# Mutational analysis of a nanobody designed against a sigma-70 factor

The starting design was a 125-residue nanobody (VHH) that lay against a helical surface of a DNA-directed RNA polymerase sigma-70 factor from Actinomycetes. The target sequence may represent a single domain of that protein.

Target sequence: MSEQDAACIERSRRDPEAFAEVFRRYAPDLTRYVTRRLGRDAADDVVAETFLAAFRQRDRYDPARPSARPWLYGIATNQMGRHVRAEVRQLRVLERTGTDQVTAPFTDRSDDRVSAQASGRSLAGALAALPKGHRDALLLIAWADLNYEETAQALGVRLGTVRSRVSHAAPRTRQEQSDNGGGHP

Starting design: DVQLVESGGGLVQPGGSLRLSCAASGRTSSIKSYGWFRQAPGKAREFVVAISSDGSTEDAVSLEGRFTISRDNAKNTVYLQINSLRPEDTAVYYCASSLIRSPRYLPEGILYPYWGQGTLVTVSS

A model of the two together, with the target as the first chain:
Amino acid sequence: MSEQDAACIERSRRDPEAFAEVFRRYAPDLTRYVTRRLGRDAADDVVAETFLAAFRQRDRYDPARPSARPWLYGIATNQMGRHVRAEVRQLRVLERTGTDQVTAPFTDRSDDRVSAQASGRSLAGALAALPKGHRDALLLIAWADLNYEETAQALGVRLGTVRSRVSHAAPRTRQEQSDNGGGHP
Amino acid sequence: DVQLVESGGGLVQPGGSLRLSCAASGRTSSIKSYGWFRQAPGKAREFVVAISSDGSTEDAVSLEGRFTISRDNAKNTVYLQINSLRPEDTAVYYCASSLIRSPRYLPEGILYPYWGQGTLVTVSS
């Protein structure tokens, strides 16, 4: 995967259609992440805008990087910054429904619904209270599965900055999730 | 991965109609949209029409509504209905698919990672 990313991107400088392989590899995971952050309506626009921006700046990709994933998620983070209203709306959805990841359609147990809704409100509140840079760093790790170094690359900050942001943010969000039925390792 | 196979091309007279089919197989659950493109001899490949998973469609304005896309999700098949055929519609027609619903912003086809082999439509003069 890593060697193939740089090769695909380099080939796309001469053969633009080769960039479709980068889209094929990363669009599903990126769409899932952006949908979780901004909701379905904004996600397709952000994903298309992300790959358009990546394509336009493909000659600036660092061929020594083993994976295009942090690069693409960094561009997506910038694109999401232009969709503040969708992010606010999605945090409100999380607050109202109890969680965007717990779909409990057999809701008829009232206690389960109330508990799931309370959990979502706690998490949404903790996420909304974070500065944007802290929320981006935390969610790239928690929802996009980037490690700390990849997150530093995506956000254009030093590794120590990522560690500081996650250390500050994670106890608040983990504490809220633990109060509602489970911690995240 | 995803394979797309077009069929239904052939020789037709001007003014006629033709329906092309595109059968999708493989990991089709990830496909969010299908598009039809065409390439006339000696010309660049151009966008014709697309359909997203929610049923919405988009067509190239220059084709004046003569091309209609539809899909049959149970058969994983998309169709292109071509009406009022003209000699300039002679081309190889390609089916393509995308992982997002509205890939129209990138005309180079880079948001369409899967392509069929094409089917030739010839409109005799």
């Amino acid at each position: 995967m890593s060697e193939q990313d740089a090769a695909c991107i380099e080939r796309s400088r001469r053969d633009p259609e080769a960039f479709a392989e980068v889209f094929r590899r990363y669009a599903p995971d990126l769409t899932r992440y952006v949908t979780r952050r901004l909701g379905r309506d904004a996600a397709d626009d952000v994903v298309a805008e992300t790959f358009l921006a990546a394509f336009r700046q493909r000659d600036r990709y660092d061929p020594a990087r083993p994976s295009a994933r942090p690069w693409l998620y960094g561009i997506a983070t910038n694109q999401m910054g232009r969709h503040v209203r969708a992010e606010v709306r999605q945090l409100r959805v999380l607050e109202r429904t109890g969680t965007d990841q717990v779909t409990a359609p057999f809701t008829d147990r009232s206690d389960d619904r109330v508990s799931a809704q309370a959990s979502g409100r706690s998490l949404a509140g903790a996420l909304a209270a974070l500065p944007k840079g802290h929320r981006d760093a935390l969610l790239l790790i928690a929802w996009a599965d980037l490690n700390y170094e990849e997150t530093a690359q995506a956000l254009g900050v030093r590794l120590g900055t990522v560690r500081s942001r996650v250390s500050h943010a994670a106890p608040r969000t983990r504490q809220e999730q633990s109060d509602n039925g489970g911690g995240h390792p | 991965d995803v394979q797309l196979v077009e069929s239904g091309g052939g020789l037709v007279q001007p003014g006629g109609s033709l329906r092309l089919s595109c059968a999708a197989s493989g990991r089709t659950s990830s496909i969010k949209s299908y598009g039809w493109f065409r390439q006339a001899p000696g010309k660049a490949r151009e966008f014709v029409v697309a359909i997203s998973s929610d049923g919405s469609t988009e067509d190239a304005v220059s084709l004046e509504g003569r091309f209609t896309i539809s899909r049959d999700n149970a058969k994983n098949t998309v169709y292109l209905q071509i009406n009022s055929l003209r000699p300039e519609d002679t081309a190889v027609y390609y089916c393509a698919s995308s992982l997002i619903r509205s890939p129209r912003y990138l005309p180079e086809g880079i948001l369409y990672p899967y392509w069929g082999q094409g089917t030739l439509v010839t409109v005799s003069s």

Residues are numbered sequentially along each chain, without an antibody numbering scheme. The binder's CDR3 loop supplied most of the interface. Its L99, I100, L111 and P113 gathered around target F23, while its L106, E108 and I110 covered a patch formed by target F19, L52 and F55. Salt bridges joined binder D1, R45 and R101 to target R24, E17 and D44, respectively.

All structures and effects on binding were computed by structure prediction, and none was measured. Each mutant was made from, and compared with, the best design so far, here called the working design.

## 1. E108S

The CDR3 mutation E108S raised predicted affinity. The glutamate had rested against target F55, whereas the serine only grazed target L52. Elsewhere, binder S102 gained a hydrogen bond to target D45 and binder Y105 settled against target D45 and A48, although binder L99 and L106 left target R24 and L52, respectively. Removing a charge from a hydrophobic patch may have let the loop seat more favorably. This mutant became the working design.

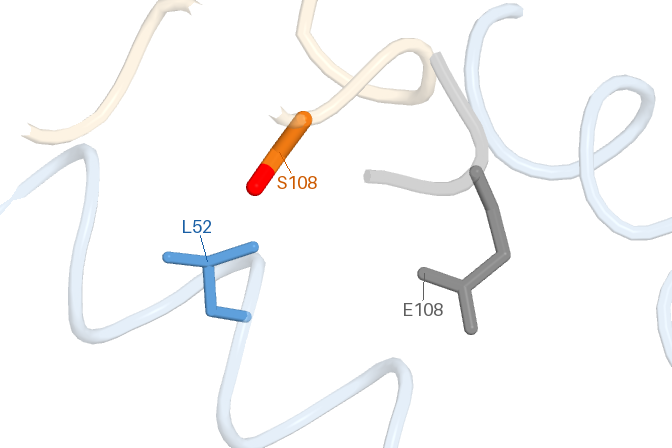
E108S beside target L52, with the old binder laid onto the new pose, the old side chain in gray, the new one in orange and the target residue in blue. Here and below, any dashes link polar atoms that lie close in one sampled model; the text counts only contacts that most of the models share.

## 2. I100E

With I100E, also in CDR3, predicted binding was much weaker. The isoleucine had lain against target F23, V47 and A48, and the mutant could not be placed reliably on the target. A carboxylate would probably give up its hydration on this nonpolar surface for little in return.

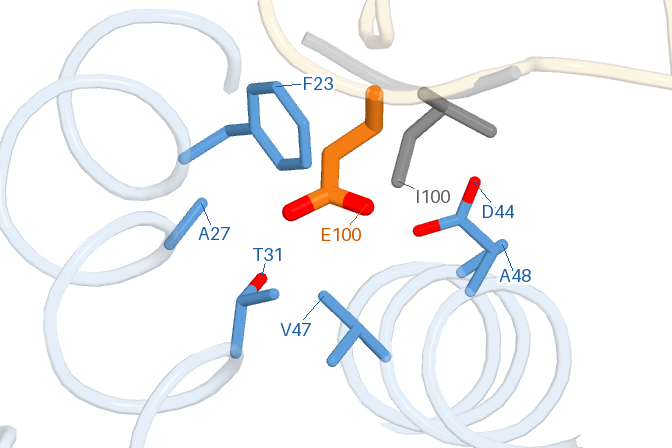
I100E laid onto the earlier design's pose, near target F23, V47 and A48.

## 3. S108T

The modelled interface deteriorated with S108T. Like serine, threonine made only marginal contact with target L52, but binder I100 parted from target V47, binder I110 parted from target F19, and binder R101 lost its backbone hydrogen bond to target D44. The added methyl group may therefore have acted through the conformation of the loop.

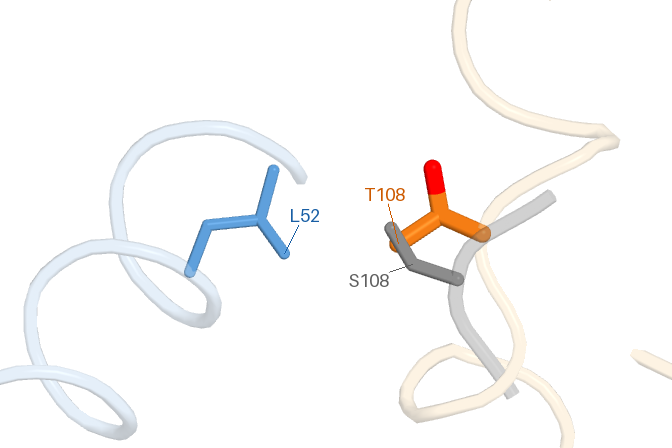
S108T beside target L52.

## 4. P113Y

P113Y, near the end of CDR3, caused a large fall in predicted affinity. The proline had fitted against target F23 and R24, and no dependable binding mode emerged with tyrosine. Proline is compact and restricts the backbone, so added bulk, lost rigidity or both could have been responsible.

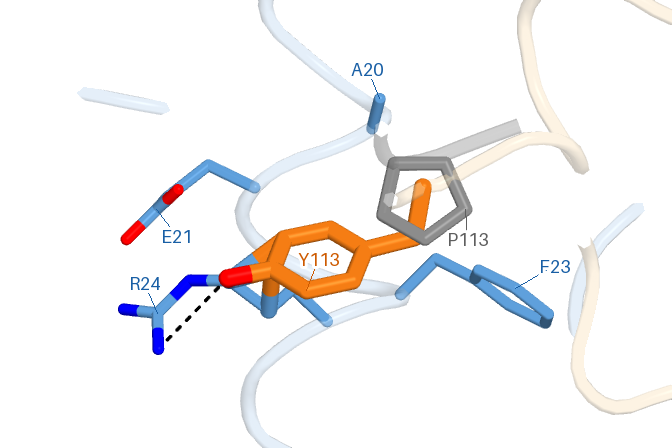
P113Y with target A20, E21, F23 and R24.

## 5. S52N/S98T

The double mutant S52N/S98T was predicted to bind worse. Binder position 52, in CDR2, had no persistent target contact with either residue, and position 98, in CDR3, continued to brush target F23. Binder I100 nevertheless lost contact with target V47, and the backbone hydrogen bond from binder R101 to target D44 disappeared. The effect seemed indirect and could not be assigned to either mutation.

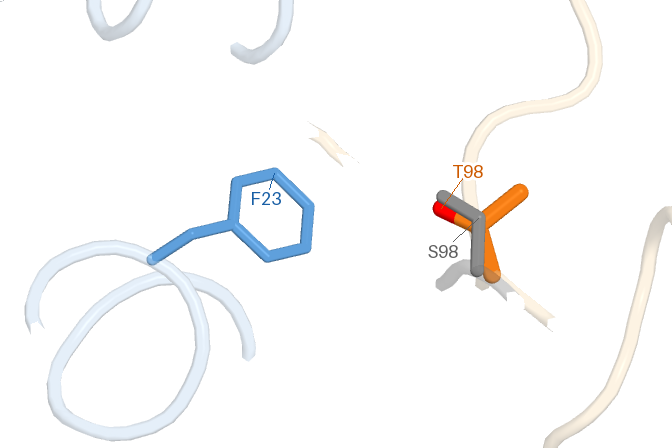
S98T beside target F23.

## 6. L111M

Predicted affinity fell with the CDR3 mutation L111M. The leucine had contacted target F23 and L52; methionine kept both and also reached target A48. At the same time, binder I100 withdrew from target V47 and A48. The longer side chain may have crowded I100, gaining its own contact at a neighbor's expense.

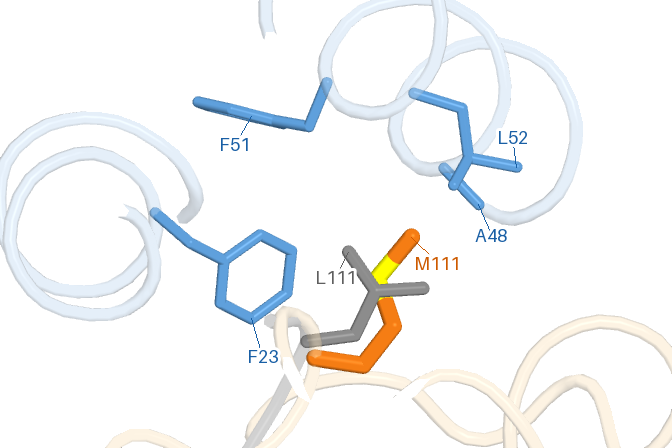
L111M among target F23, A48, F51 and L52.

## 7. Y105I/I110L

Combining two CDR3 mutations, Y105I/I110L made the modelled interface deteriorate sharply. The tyrosine had stretched across target D45, A48, E49 and L52 and hydrogen-bonded to E49, whereas isoleucine made no lasting contact. At binder position 110, leucine retained target F19 and F55 but lost L52. The hydrogen bond between binder S102 and target D45 also broke, and new contacts of binder I100 with target D44 and binder S108 with target E17 evidently did not compensate. This mutant alone could not separate the two mutations.

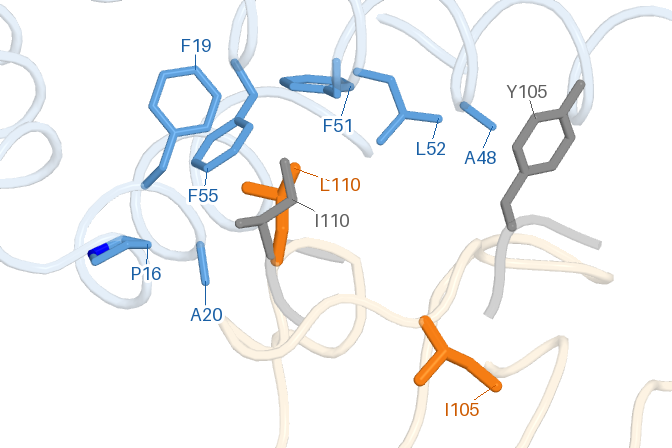
Y105I/I110L with target residues including F19, A48, L52 and F55.

## 8. I110L

On its own, I110L was predicted to bind much worse. Isoleucine had engaged target F19, L52 and F55, but leucine kept only F55, and binder L99 came away from target F23. Because these side chains are isomers, the result suggested that the position of the branch mattered. I110L was sufficient for a large loss, which left the separate cost of Y105I unknown.

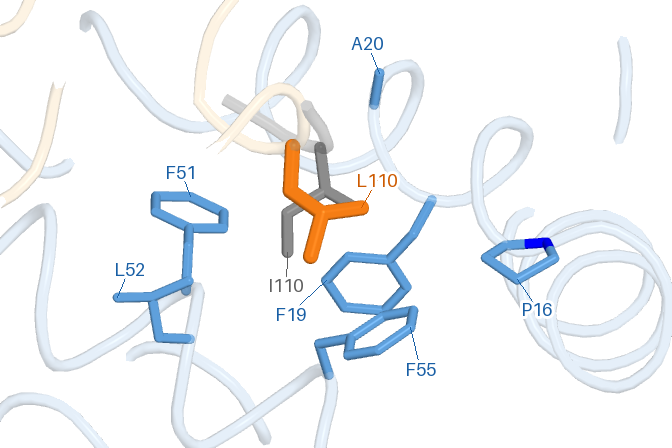
I110L with target residues including F19, L52 and F55.

## 9. R104G/L111K

Predicted affinity fell steeply for R104G/L111K, and no trustworthy arrangement of the complex was obtained. Binder R104 had formed a salt bridge with target D45, and binder L111 had sat against target F23 and L52. Glycine removed the bridging charge, while lysine introduced a charge at a hydrophobic position. Either could have contributed.

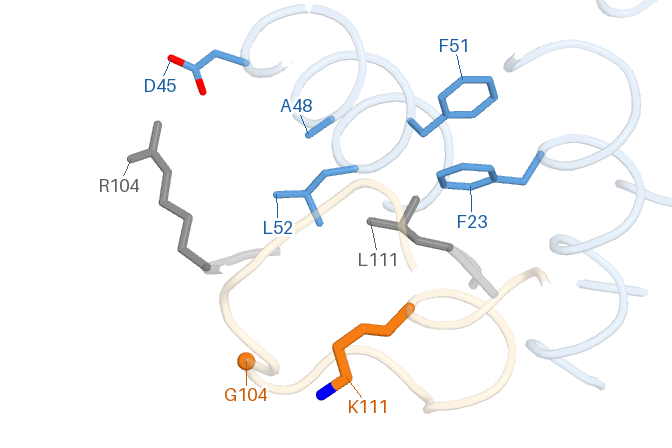
R104G/L111K with target F23, D45, A48, F51 and L52.

## 10. L111G

L111G weakened predicted binding. Where leucine had met target F23 and L52, glycine retained only a glancing contact with F23. Binder S102 lost its hydrogen bond to target D45, and binder Y105 lost both its contact with that residue and its hydrogen bond to target E49. Binder L106, however, moved onto target F23, A48 and F51, perhaps limiting the damage by filling the vacated space.

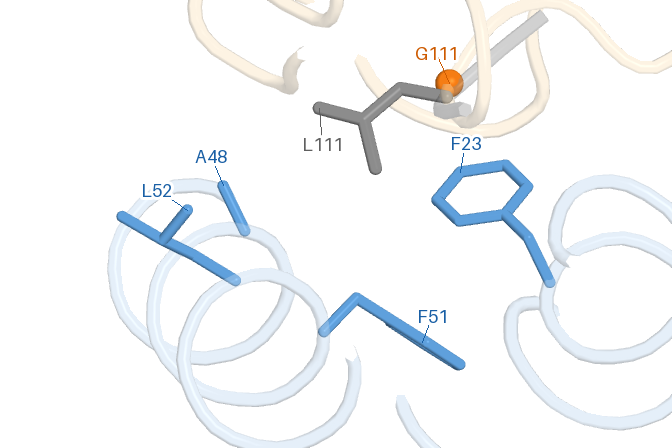
L111G among target F23, A48, F51 and L52.

## 11. L111V

The L111V mutant was predicted to bind far worse. It had no well-defined placement, so the fate of leucine's contacts with target F23 and L52 could not be followed. Lost volume alone was an unlikely explanation, since glycine had cost less. Valine branches at the β-carbon, which may have strained the loop or kept binder L106 from moving in.

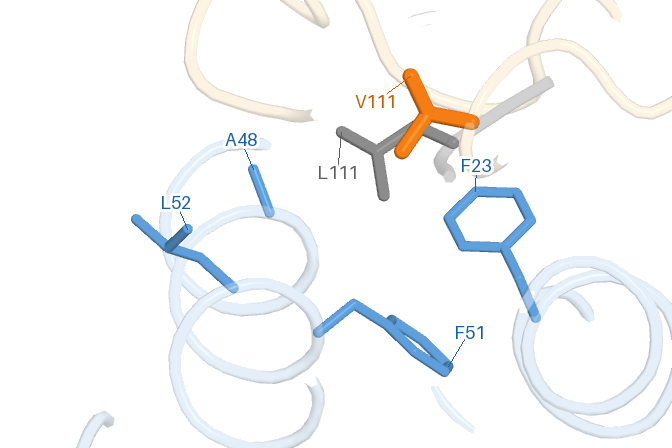
L111V with target F23, A48, F51 and L52.

## 12. S98A/S108P

With S98A/S108P, the modelled interface deteriorated severely. The serines had only skimmed target F23 and L52, respectively, yet the position of the mutant on the target was uncertain. Proline may have distorted the CDR3 backbone, or alanine may have removed a hydroxyl that supported the loop; neither mutation was tested alone.

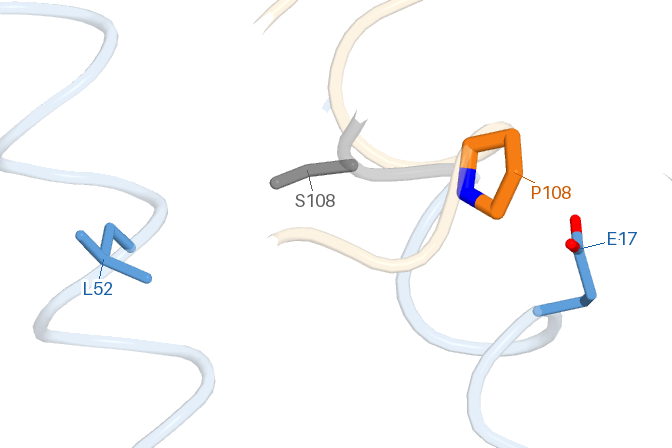
S108P with target E17 and L52.

## 13. L111I

Predicted binding was much weaker with L111I. Although isoleucine matches the size and nonpolar character of the leucine that had contacted target F23 and L52, the mutant yielded no reliable complex. Together with L111V, this suggested that β-branching was particularly unsuitable here, in contrast to the preference at neighboring binder position 110.

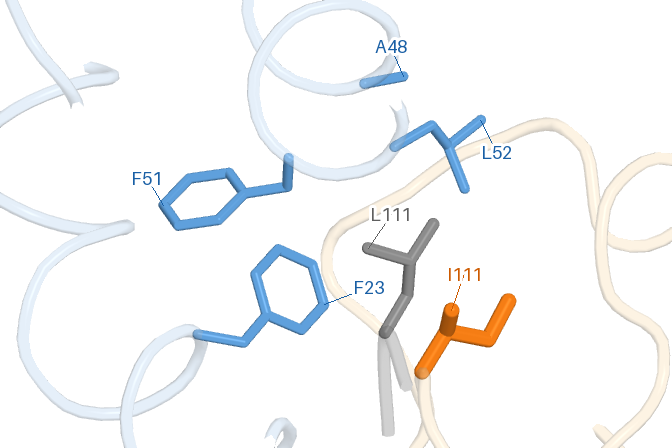
L111I with target F23, A48, F51 and L52.

## 14. S98R

A large fall in predicted affinity followed S98R. The serine had made only slight contact with target F23, and the arginine mutant could not be positioned with confidence. A long, charged side chain may not have fitted at the base of CDR3, beside the hydrophobic center of the interface.

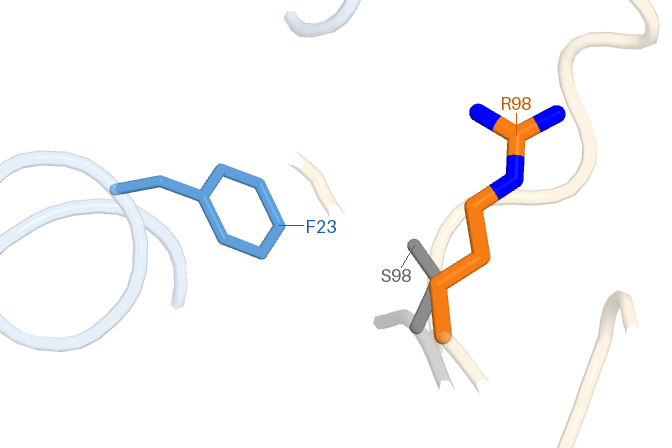
S98R beside target F23.

## 15. P103V/G109I

The modelled interface improved with P103V/G109I, both in CDR3. Neither proline nor valine at position 103 contacted the target consistently. At position 109, isoleucine lay against target E17, where glycine had made no stable contact. This added packing was a plausible contributor, but replacing a proline and a glycine also alters backbone flexibility, and neither mutation could be credited alone. Both joined E108S in the working design.

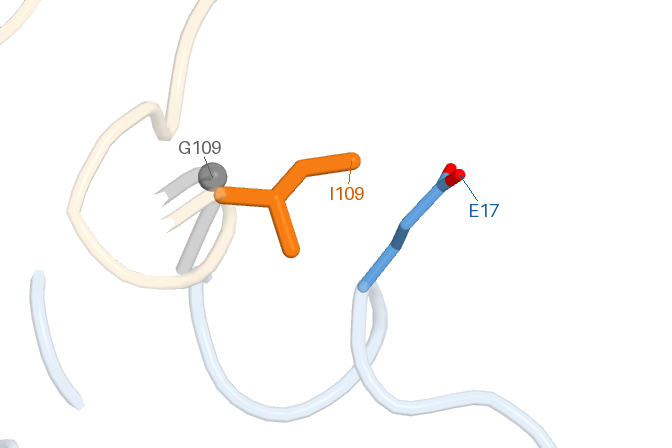
G109I beside target E17.

## 16. S102T/L111G

Relative to the new working design, S102T/L111G was predicted to bind much worse. Binder S102 had hydrogen-bonded to target D44 and D45, whereas threonine merely brushed target D44 and A48; glycine at 111 gave up most of the contact with target F23. The salt bridge of binder R45 to target E17 was lost, as were the contact of binder I100 with target V47 and the backbone hydrogen bond of binder R101 to target D44. Binder L99, R101 and L106 gained contacts with target R24, R40 and F23, respectively. The loss exceeded that of L111G alone, but the background had also changed, so the difference could not be firmly attributed to S102T.

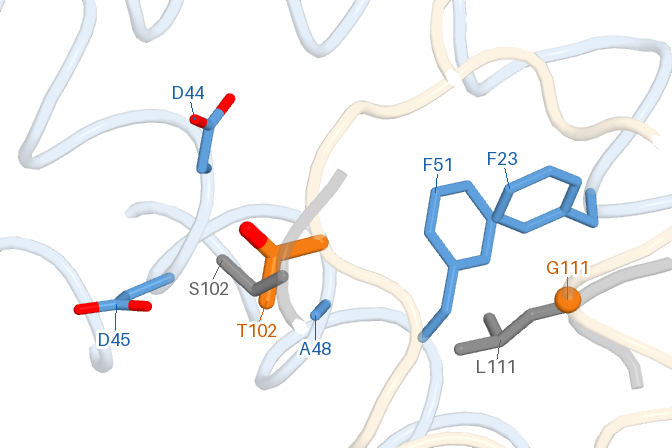
S102T/L111G with target F23, D44, D45, A48 and F51.

## 17. R101L

The CDR3 mutation R101L left predicted affinity essentially unchanged. Leucine removed a positive charge close to target R40 and preserved the backbone hydrogen bond to target D44. This position probably contributed mainly through its backbone, since relieving the possible repulsion brought no clear benefit. The working design kept R101.

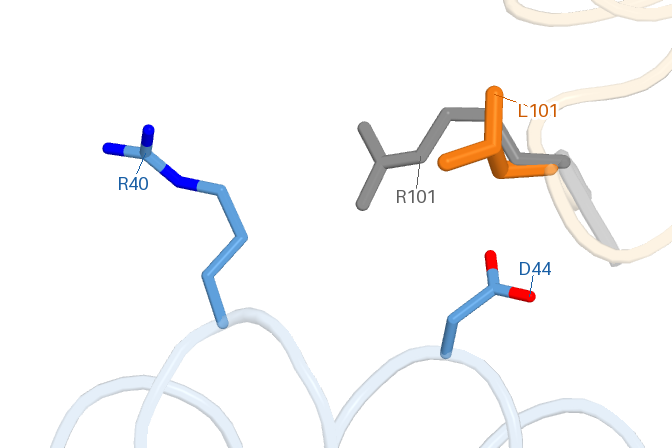
R101L with target R40 and D44.

## The final design and the preferences of the target

The best design overall carried P103V/E108S/G109I. It was predicted to bind far better than the starting design, and its interface was modelled with confidence.

Final design: DVQLVESGGGLVQPGGSLRLSCAASGRTSSIKSYGWFRQAPGKAREFVVAISSDGSTEDAVSLEGRFTISRDNAKNTVYLQINSLRPEDTAVYYCASSLIRSVRYLPSIILYPYWGQGTLVTVSS

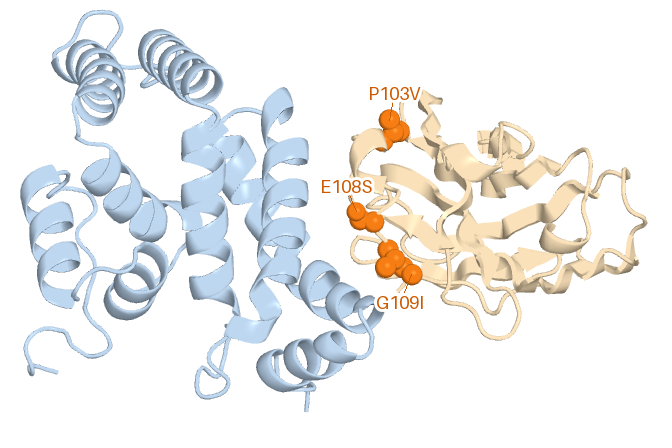
The final complex, with the target in pale blue, the binder in pale orange and the side chains that differ from the start as orange spheres.

The predictions favored a closely fitted hydrophobic CDR3 surface: I100 against target F23, V47 and A48, I110 against target F19, L52 and F55, and L111 and P113 against target F23. Shape appeared to matter alongside hydrophobicity, with isoleucine preferred at binder position 110 and leucine at 111. Beside this core, the best model paired target D44, D45 and E49 with hydrogen-bonding and positively charged partners, namely binder S102, R104, Y105 and the backbone at 101, although the three side chains were not tested individually. Target E17 was met by the binder's framework R45 and by I109, which was favored in combination with V103.

Among the residues tried, the predictions preferred a small serine at binder positions 98 and 108 and accepted either arginine or leucine at 101. They disfavored glutamate at 100 and 108, arginine at 98, a bulky aromatic residue at 113, leucine at 110, and every replacement tested at 111, where the β-branched residues were the most costly single mutations.